# Fitting an antibody to a charged helical surface

A surface crowded with both positive and negative charges poses an awkward chemical problem. Burying a charged side chain strips away its water, a cost that a binder must repay with well-placed polar partners. The site considered here, on the bacterial albicidin resistance protein, was such a surface: mostly helical, with arginines and glutamates interspersed among alanines and leucines.

The target sequence was: MFEKYYTPEQRAQLAKRAEALGEERIREVEAEWPRLMEAVRAEMEKGTDPSAPRVQALARRWEALVEEFTGSDPGIEASLRRMYEQETTVHGINTASVRAMGEYIERALVADREEK

The starting antibody Fv was: VH: EVQLQESGPSLVKPSQTLSLTCSVTGDSIEDDIWSWIRKFPGNKLEYMGYIIYEEDPYYHPSLKSRISITRDTSKNQYYLQLNSVTTEDTATYYCASEDYYVWGAGTTVTVSS VL: DIVLTQSPATLSVTPGDSVSLSCRASQSVLSRIHWYQQKSHESPRLLIKYRGRLASGIPSRFSGSGSGTDFTLSINSVETEDFGMYFCQQDTRGLYTFGGGTKLEIK

In silico complex, binder last:
């Protein structure tokens, strides 16, 4: 799966970033994702407006974790998006659910930028 | 309008427990992300911890063994408890809302024999 | 931890001057730098989020720039109300950190 979406250069870049982060930080990130997703899902189920302060705070956390993975590299961000668009599961998680949360988060980030 | 106010002792002896209260008005603490931040003499700021996911607060690793952040939604308050304080814990303590980017007025705590 | 180093520690200026305050990170924080102003006996006030986005109600004389590890807060034509402390803050990881601050004072 990873090899299907990431070039050898991207995989090397990600491996180097993972080594620099270290095992403890990686475990922290892995532990945070399920909790963050559950919190986002709860707000979606309540119908909370993406512009609400709670959703904005969750969106900032989501974006920060994604950026820590991608390093804000546009190619890696595109590869990550393609993987979740084309696969039905990633790490045992339904990608349709993750994409729905991602769309909700994107609406929150867009709403924040437009409220100027 | 969301407002935060810290309260607690201004003087604590070494080895005792520092206990502070953040009282929140203008919004429910169930609907926000709440944090404790402290400012040391010399103007250095430190995030101590916060509640971002229901019952699972995040703590600064150096404080993890002696810090507790809890809340009481019926009183719309959240709390900081810091055990076994030393003179190095002397600081101005702030509670803050992550959702609104607002801070309380701050309360200065001196740890001294 | 990501260390943020602010310089200069103190900047003495006359109202009307234009100034730049530096924040340097020990590792990349991408664009996730925020700037706060704190006046004597007041709580910090958000000025800038995400490097260059002005917070609501902040005058346009404030601006932010930079990327990666090097960031700048600029004040075009300092006014008397601008004197005080300025802090940068990053939120790229679970533990947020602050810079040591720059004091902007009247010459």
């Amino acid at each position: 799966m990873f090899e299907k979406y990431y070039t050898p250069e991207q995989r090397a870049q990600l491996a180097k970033r993972a080594e620099a982060l270290g095992e403890e930080r990686i475990r922290e990130v892995e532990a945070e994702w399920p909790r963050l997703m559950e919190a986002v899902r709860a707000e979606m189920e309540k119908g909370t407006d993406p512009s609400a302060p709670r959703v904005q705070a969750l969106a900032r956390r989501w974006e920060a974790l994604v950026e820590e993975f991608t390093g804000s590299d546009p190619g890696i961000e595109a590869s990550l998006r393609r993987m979740y668009e084309q696969e039905t599961t990633v790490h045992g998680i339904n990608t349709a659910s993750v994409r729905a949360m991602g769309e909700y988060i994107e609406r929150a980030l867009v709403a924040d930028r437009e409220e100027k | 309008e969301v407002q935060l106010q810290e309260s607690g002792p201004s003087l604590v002896k070494p080895s005792q427990t520092l206990s502070l209260t953040c009282s929140v008005t203008g919004d429910s603490i169930e609907d926000d992300i709440w944090s404790w931040i402290r400012k040391f003499p010399g103007n250095k700021l430190e995030y101590m911890g916060y509640i971002i996911y229901e019952e699972d607060p995040y703590y600064h690793p150096s404080l993890k063994s002696r810090i507790s952040i809890t809340r009481d939604t019926s009183k719309n308050q959240y709390y900081l408890q810091l055990n076994s304080v030393t003179t190095e814990d002397t600081a101005t303590y702030y509670c803050a809302s992550e959702d609104y980017y607002v801070w309380g007025a701050g309360t200065t705590v001196t740890v001294s024999s | 931890d990501i260390v943020l180093t602010q310089s200069p520690a103190t900047l003495s200026v006359t109202p009307g001057d234009s100034v730049s305050l530096s924040c340097r990170a020990s590792q990349s924080v991408l664009s996730r730098i925020h700037w706060y102003q704190q006046k004597s006996h007041e709580s910090p006030r958000l000025l800038i989020k995400y490097r260059g986005r002005l917070a609501s109600g902040i005058p346009s004389r404030f601006s932010g720039s930079g990327s990666g590890t090097d960031f700048t807060l600029s004040i075009n034509s300092v006014e008397t109300e601008d004197f005080g402390m300025y802090f940068c803050q990053q939120d790229t990881r679970g533990l947020y950190t602050f810079g040591g601050g720059t004091k902007l004072e009247i010459k």

Binder residues are labelled HC (heavy chain) or LC (light chain), and unlabelled residues belong to the target. Numbering runs sequentially along each chain and follows no antibody scheme. Each variant was made from, and compared with, the best design so far, called the reference. All structures and outcomes were computed, so experiments might show otherwise.

## LC Tyr50Arg

LC Tyr50, in the binding loop CDR-L2, was exchanged for a positively charged arginine. The starting design had no reliable modelled position on the target, so the tyrosine's contacts were unknown. Predicted affinity fell. The variant could not be placed reliably either, leaving the loss unexplained.

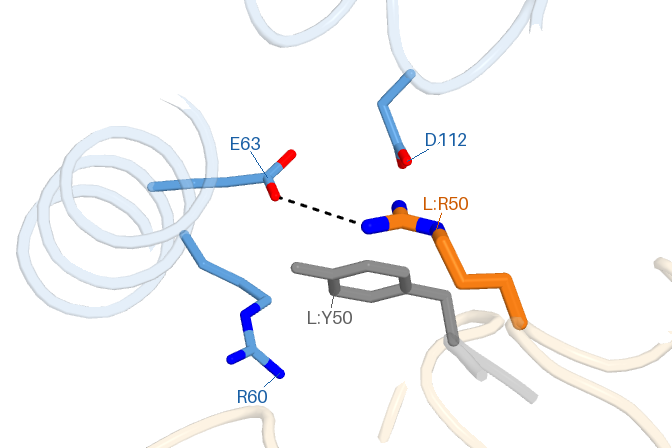
LC Tyr50Arg is shown with the old side chain in gray, the new one in orange, and target Arg60, Glu63 and Asp112 in blue. Only one of the repeated predictions is pictured each time, with dashes for its possible hydrogen bonds; the text follows the consensus of the predictions, so the two can differ.

## HC Ile33Leu, HC Ile52Asp and LC Thr92His

These substitutions reshaped a hydrophobic side chain in CDR-H1, put an acid in CDR-H2 and added a ring to CDR-L3, all at positions with unknown contacts. The result was a predicted loss. The binding geometry remained uncertain, and no single substitution could be blamed.

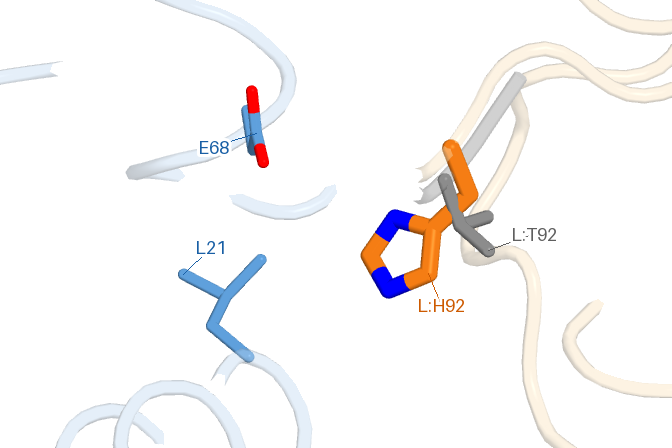
LC Thr92His is shown near target Leu21 and Glu68, with the old binder laid onto the new pose.

## LC Lys49Tyr, LC Tyr50Glu and LC Arg53Gln

This variant removed two positive charges and added a negative one in and beside CDR-L2, where partners could not yet be assigned. Computed binding went down. Again, there was no trustworthy complex from which to infer a reason.

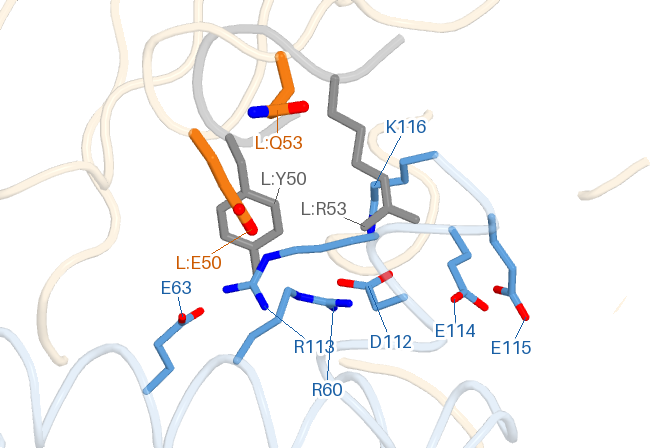
LC Arg53Gln and LC Tyr50Glu appear with target Arg60, Glu63 and the stretch from Asp112 to Lys116.

## HC Asp31Asn, LC Ser31Lys and LC Gly94Pro

An acid in CDR-H1 became an amide, CDR-L1 received a lysine, and a CDR-L3 glycine became proline. None of the old residues had known contacts. Predicted affinity rose, and this variant became the reference.

The antibody now had a well-defined modelled position. HC Asn31 formed a backbone-to-backbone hydrogen bond with Arg54, LC Pro94 rested against Arg61, and LC Lys31 had no consistent partner. Proline restricts backbone motion and may have steadied its loop, although the credit belonged to the set as a whole.

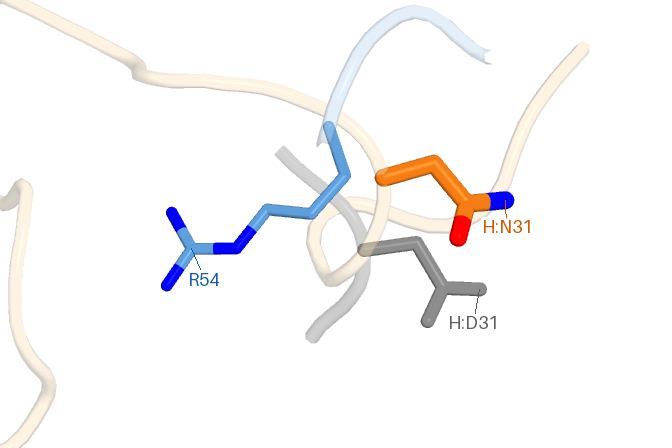
HC Asp31Asn is shown beside target Arg54.

## HC Ile52Asn and LC Ser56Asn

Asparagine replaced both HC Ile52, which lay against Arg61 and hydrogen-bonded through its backbone to Arg54, and LC Ser56, which had no lasting contact. The variant was expected to be a much weaker binder.

It no longer settled into a reliable position. An arginine's hydrocarbon stem offers a packing surface, so replacing the neighbouring isoleucine with a polar amide was the likelier cause, though it was not tested alone.

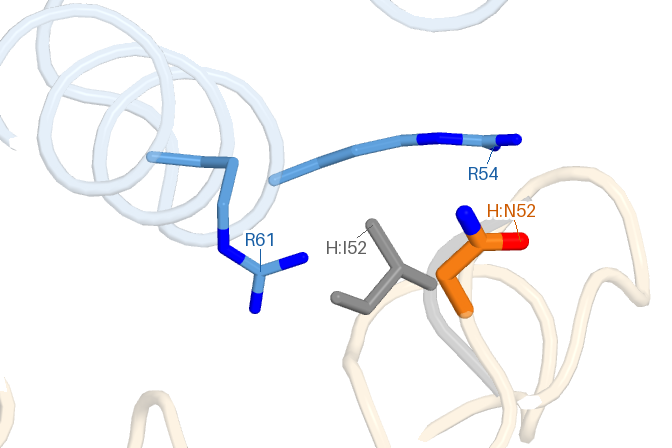
HC Ile52Asn is shown with target Arg54 and Arg61.

## HC Asp99Gly

HC Asp99, in CDR-H3, formed a salt bridge with Arg60 and packed against Pro53, Gln56 and Arg60. Glycine removed its side chain entirely. The result was a large predicted gain, and the substitution was carried forward.

HC Gly99 only grazed Pro53, Ala57 and Arg60. However, HC Tyr101 now packed against Arg60 and hydrogen-bonded to it, while HC Ile33 reached Leu58. The extra room or backbone freedom probably let these residues settle onto the helix. A salt bridge can be worth less than the contacts it obstructs.

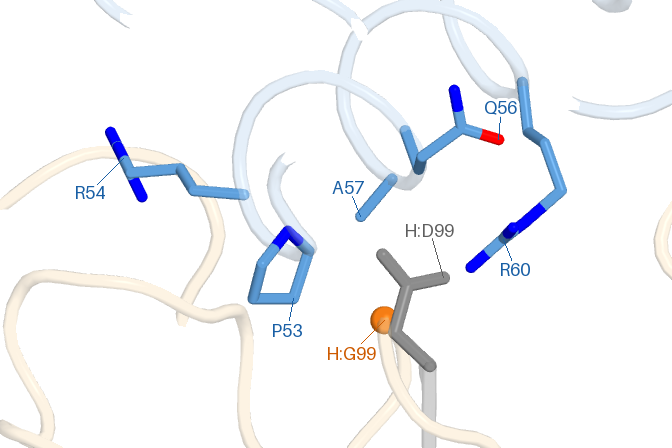
HC Asp99Gly appears with target Pro53, Arg54, Gln56, Ala57 and Arg60.

## HC Asp27Arg, HC Tyr101Thr and LC Thr92Ser

Of the residues replaced here, HC Tyr101 engaged Arg60, HC Asp27 brushed Pro53, and LC Thr92 lightly touched Arg61, Ala64 and Glu68. Computed binding went down sharply.

Neither new HC residue held a target contact, LC Ser92 only skimmed Ala64 and Glu68, and HC Ile33 left Leu58. Threonine was probably too short to replace tyrosine at Arg60, although the other substitutions may have contributed.

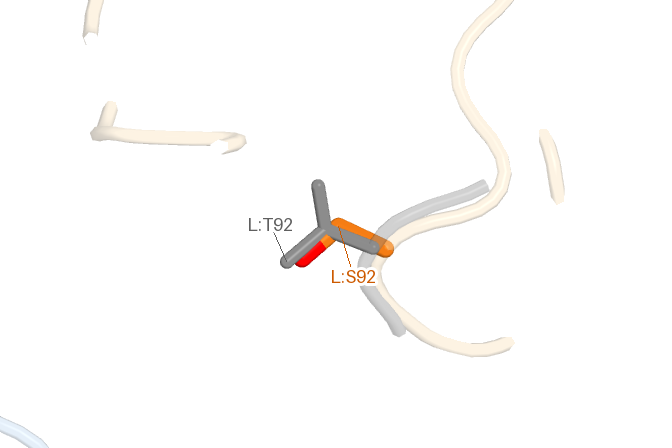
LC Thr92Ser is shown with no target residue close enough to be drawn.

## LC Arg32Leu

LC Arg32, in CDR-L1, formed salt bridges with Glu63 and Glu67, hydrogen-bonded to the Arg60 backbone and lay against Ala64. Replacing it with leucine was predicted to be harmful.

Leucine kept only the Ala64 packing. New salt bridges from HC Glu98 and LC Asp91 to Arg60, and a backbone hydrogen bond from LC Thr92 to Arg61, did not make up the difference. The target's glutamates apparently needed a polar partner in this loop.

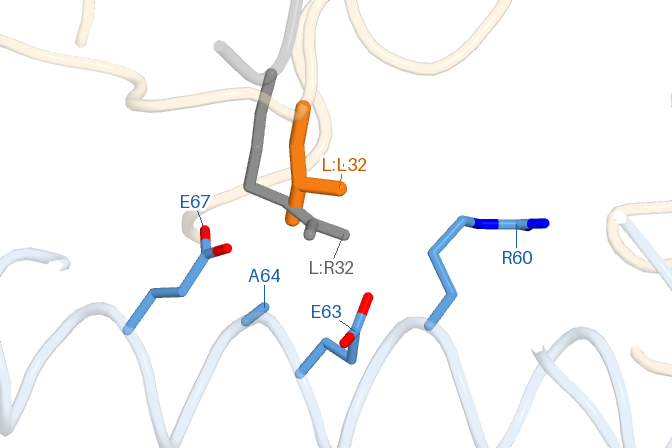
LC Arg32Leu is shown with target Arg60, Glu63, Ala64 and Glu67.

## HC Gly99Ala and HC Tyr100Phe

This variant added a methyl group to HC Gly99, which grazed Pro53, Ala57 and Arg60, and removed the hydroxyl from HC Tyr100, which rested on Pro53. Predicted affinity fell.

Both new residues packed against Pro53, but HC Ile33 lost Leu58. Even a small side chain may have disturbed the fit that glycine allowed, though the missing hydroxyl could also have mattered.

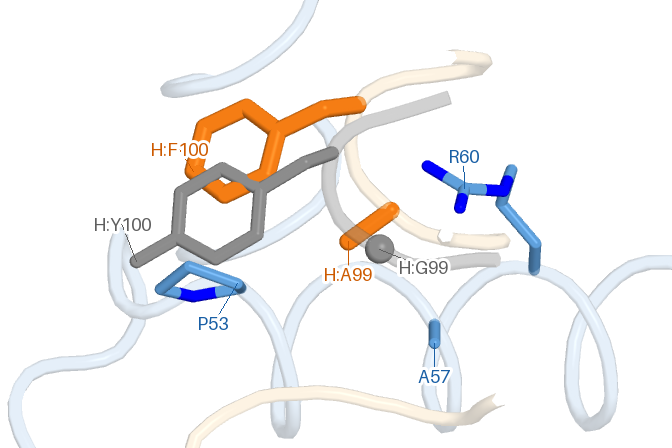
HC Gly99Ala and HC Tyr100Phe appear with target Pro53, Ala57 and Arg60.

## LC Leu54Arg

Arginine replaced LC Leu54, a CDR-L2 residue without a persistent target contact. Computed binding was essentially unchanged, and the reference stayed. The arginine found no partner either, which probably explained why the added charge mattered so little.

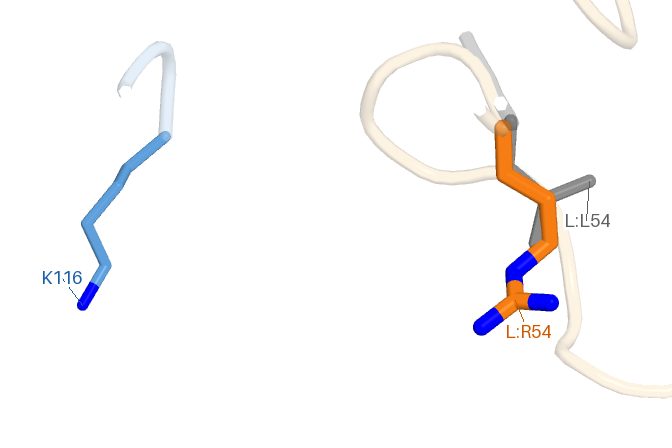
LC Leu54Arg is shown with target Lys116.

## HC Asp56Phe

HC Asp56, in CDR-H2, lay against Arg35 and formed a salt bridge with it. Phenylalanine in its place was predicted to be harmless but offered no advantage, and it was not kept.

The ring still packed against Arg35, perhaps compensating for the salt bridge, since aromatic faces interact favorably with arginine. HC Ile33 also lost Leu58 here, which suggested that this contact alone did not decide outcomes.

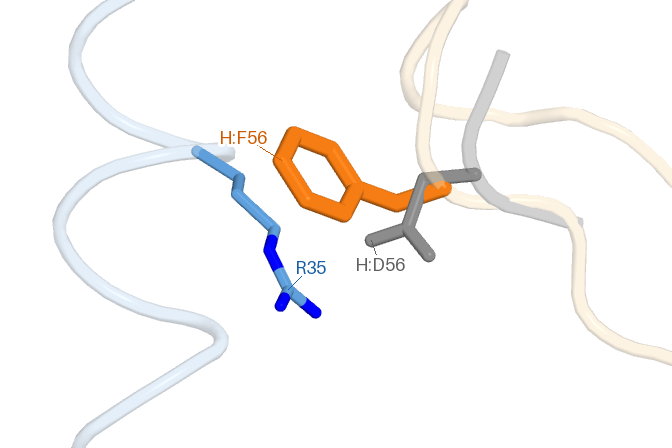
HC Asp56Phe is shown beside target Arg35.

## HC Gly99Leu, LC Arg32His and LC Leu54Arg

These substitutions replaced the glycine near Pro53 and Arg60, the arginine paired with Glu63 and Glu67, and the leucine that had no steady partner. A large predicted loss followed.

HC Leu99 packed against Pro53, Gln56 and Arg60 and made a backbone hydrogen bond to Arg60. Meanwhile, HC Ile33 lost Leu58, HC Ile52 lost its bond to Arg54, and HC Tyr53 lost Ala39. LC His32 held only a hydrogen bond to Glu67, and LC Arg54 remained unpaired. Bulk in CDR-H3 plausibly displaced the other HC loops, though the lost LC salt bridges may have added to the cost.

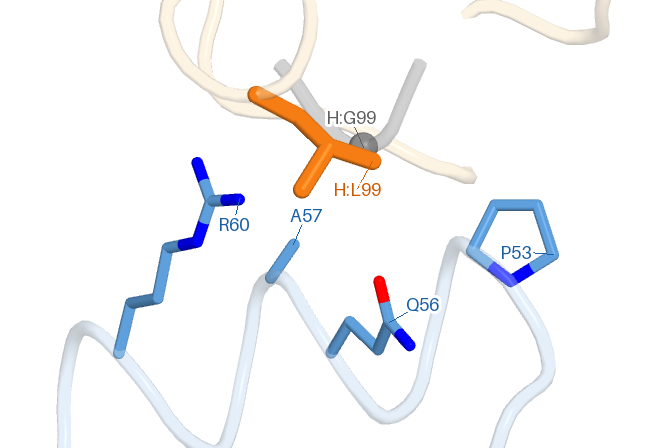
HC Gly99Leu appears with target Pro53, Gln56, Ala57 and Arg60.

## LC Arg93Thr

LC Arg93, in CDR-L3, packed against both Glu68, with which it formed a salt bridge, and the like-charged Arg25. With threonine there, predicted affinity held about level, so the reference was retained.

Threonine only brushed those residues, so attraction and repulsion may have been removed in similar measure. Elsewhere, HC Tyr47 and HC Tyr50 engaged Arg61 and the HC Asp32 backbone bonded to Arg54, while HC Ile52 left Arg61 and HC Tyr53 left Glu32.

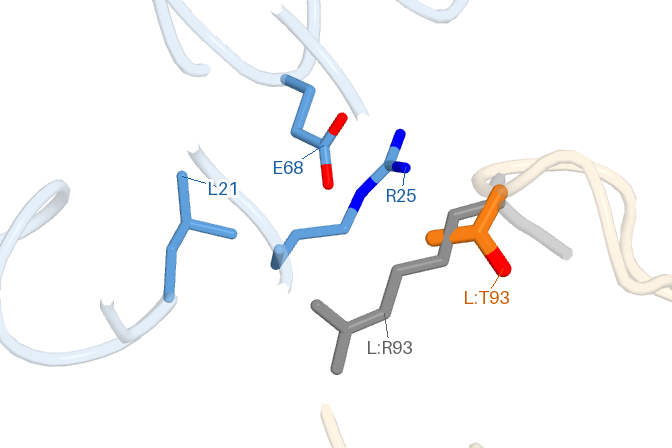
LC Arg93Thr is shown with target Leu21, Arg25 and Glu68.

## LC Leu30Asn, LC Arg32Glu and LC Arg53Glu

Before these substitutions, LC Leu30 lay against Glu67 and Gly71, and LC Arg32 paired with Glu63 and Glu67. LC Arg53 held Asp112 through a salt bridge and a bond to its backbone, and also touched Arg113. Predicted affinity fell steeply.

No dependable complex remained. Both new glutamates would have faced acidic target residues, making repulsion a likely cause, possibly compounded by the loss of leucine packing.

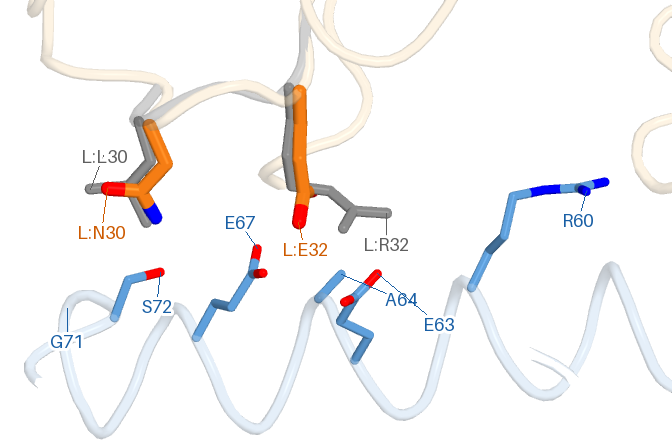
LC Arg32Glu and LC Leu30Asn are laid onto the earlier design's pose, with target Arg60, Glu63, Ala64, Glu67, Gly71 and Ser72.

## HC Asp32Pro, LC Tyr50Leu and LC Tyr96Arg

In the reference, HC Asp32 touched Pro53, LC Tyr50 rested on Arg60, and LC Tyr96 hydrogen-bonded to Arg61. With all three replaced, the antibody was expected to be a far weaker binder.

LC Arg96 put positive charge beside Arg61, and LC Leu50 merely grazed Glu63. HC Pro32 met Leu58, which HC Ile33 lost, and the backbone bonds from HC Asn31 and HC Ile52 to Arg54 disappeared despite new packing on Arg54 and Arg25. Repulsion, lost aromatic packing and a distorted CDR-H1 were all plausible causes.

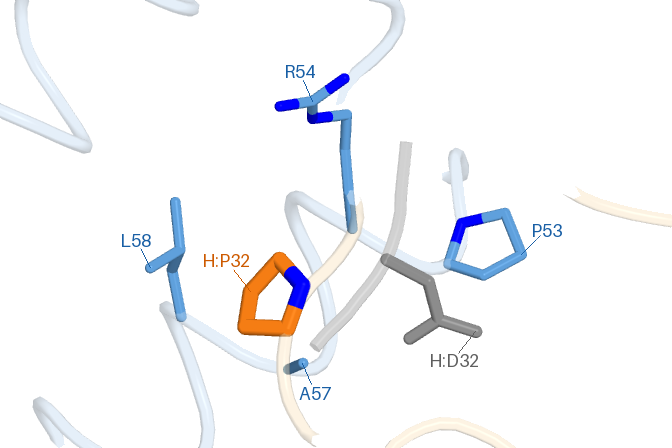
HC Asp32Pro appears with target Pro53, Arg54, Ala57 and Leu58.

## HC Gly99Ala and LC Ser56Glu

Alanine again replaced HC Gly99 near Pro53, Ala57 and Arg60, while glutamate replaced LC Ser56, which lightly touched Glu115 and Lys116. Computed binding went down markedly.

HC Ala99 packed against Pro53, HC Ile33 again lost Leu58, and LC Glu56 found no stable partner. Crowding by alanine may have recurred, but the contacts did not explain why this loss exceeded that of the earlier alanine variant.

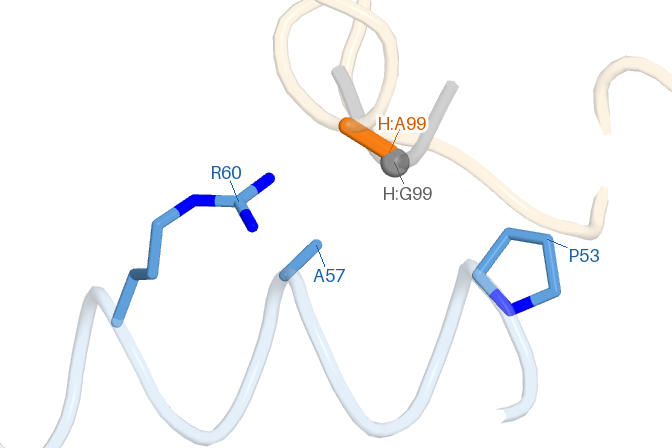
HC Gly99Ala is shown with target Pro53, Ala57 and Arg60.

## LC Arg32His and LC Thr92Leu

Histidine replaced LC Arg32, which engaged Arg60, Glu63, Ala64 and Glu67. Leucine replaced LC Thr92, which only skimmed Arg61, Ala64 and Glu68. The pair was predicted to be helpful and was kept.

LC His32 packed against Ala64 and hydrogen-bonded to Glu67, while LC Lys31 gained a salt bridge with Glu63. LC Leu92 packed against Ala64 and Glu68, and its backbone bonded to Arg61. Leucine probably filled space while histidine and lysine together satisfied the glutamates. Neither substitution was tested alone, and the same histidine had appeared in a large predicted loss, so its own value remained uncertain.

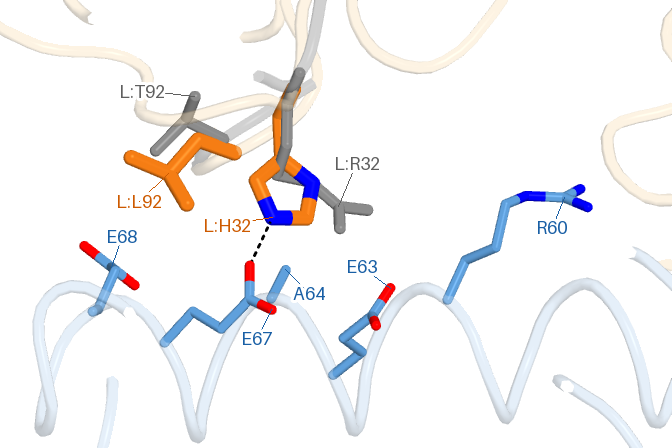
LC Arg32His and LC Thr92Leu appear with target Arg60, Glu63, Ala64, Glu67 and Glu68.

## The final design

That last variant was the best overall, carrying HC Asp31Asn, HC Asp99Gly, LC Ser31Lys, LC Arg32His, LC Thr92Leu and LC Gly94Pro. It had a confidently modelled interface and showed a large predicted gain over the start.

Its sequence was: VH: EVQLQESGPSLVKPSQTLSLTCSVTGDSIENDIWSWIRKFPGNKLEYMGYIIYEEDPYYHPSLKSRISITRDTSKNQYYLQLNSVTTEDTATYYCASEGYYVWGAGTTVTVSS VL: DIVLTQSPATLSVTPGDSVSLSCRASQSVLKHIHWYQQKSHESPRLLIKYRGRLASGIPSRFSGSGSGTDFTLSINSVETEDFGMYFCQQDLRPLYTFGGGTKLEIK

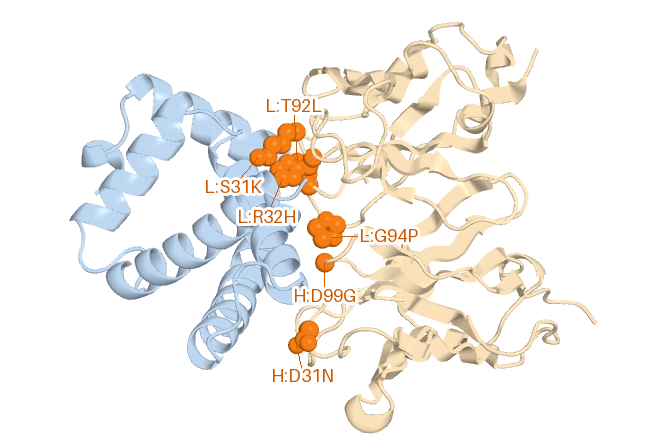
The final complex is shown with the target in pale blue, the binder in pale orange, and side chains that differ from the start as orange spheres.

## What the predictions favored

Around the target's central arginines, the predictions favored packing and neutral hydrogen bonds. HC Tyr101 and LC Tyr50 met Arg60, while HC Ile52, LC Pro94 and LC Tyr96 surrounded Arg61, and HC backbone groups held Arg54. HC Tyr53 covered the neighbouring helix from Glu32 to Ala39. Glycine at HC position 99 gave the clearest single benefit, apparently by making room.

The acidic patches favored positive or hydrogen-bonding partners: LC Lys31 and LC His32 at Glu63 and Glu67, and LC Lys49 and LC Arg53 at Asp112. LC Leu30 and LC Leu92 supplied nonpolar packing alongside. HC position 56 and LC positions 54 and 93 tolerated the replacements tried.

The predictions argued against a side chain at HC position 99 and a purely nonpolar one at LC position 32. With less certainty, because the substitutions came in groups, they also disfavored acids facing the acidic patches, arginine beside Arg61, proline at HC position 32, polar residues at HC position 52, and smaller residues in place of the tyrosines at Arg60.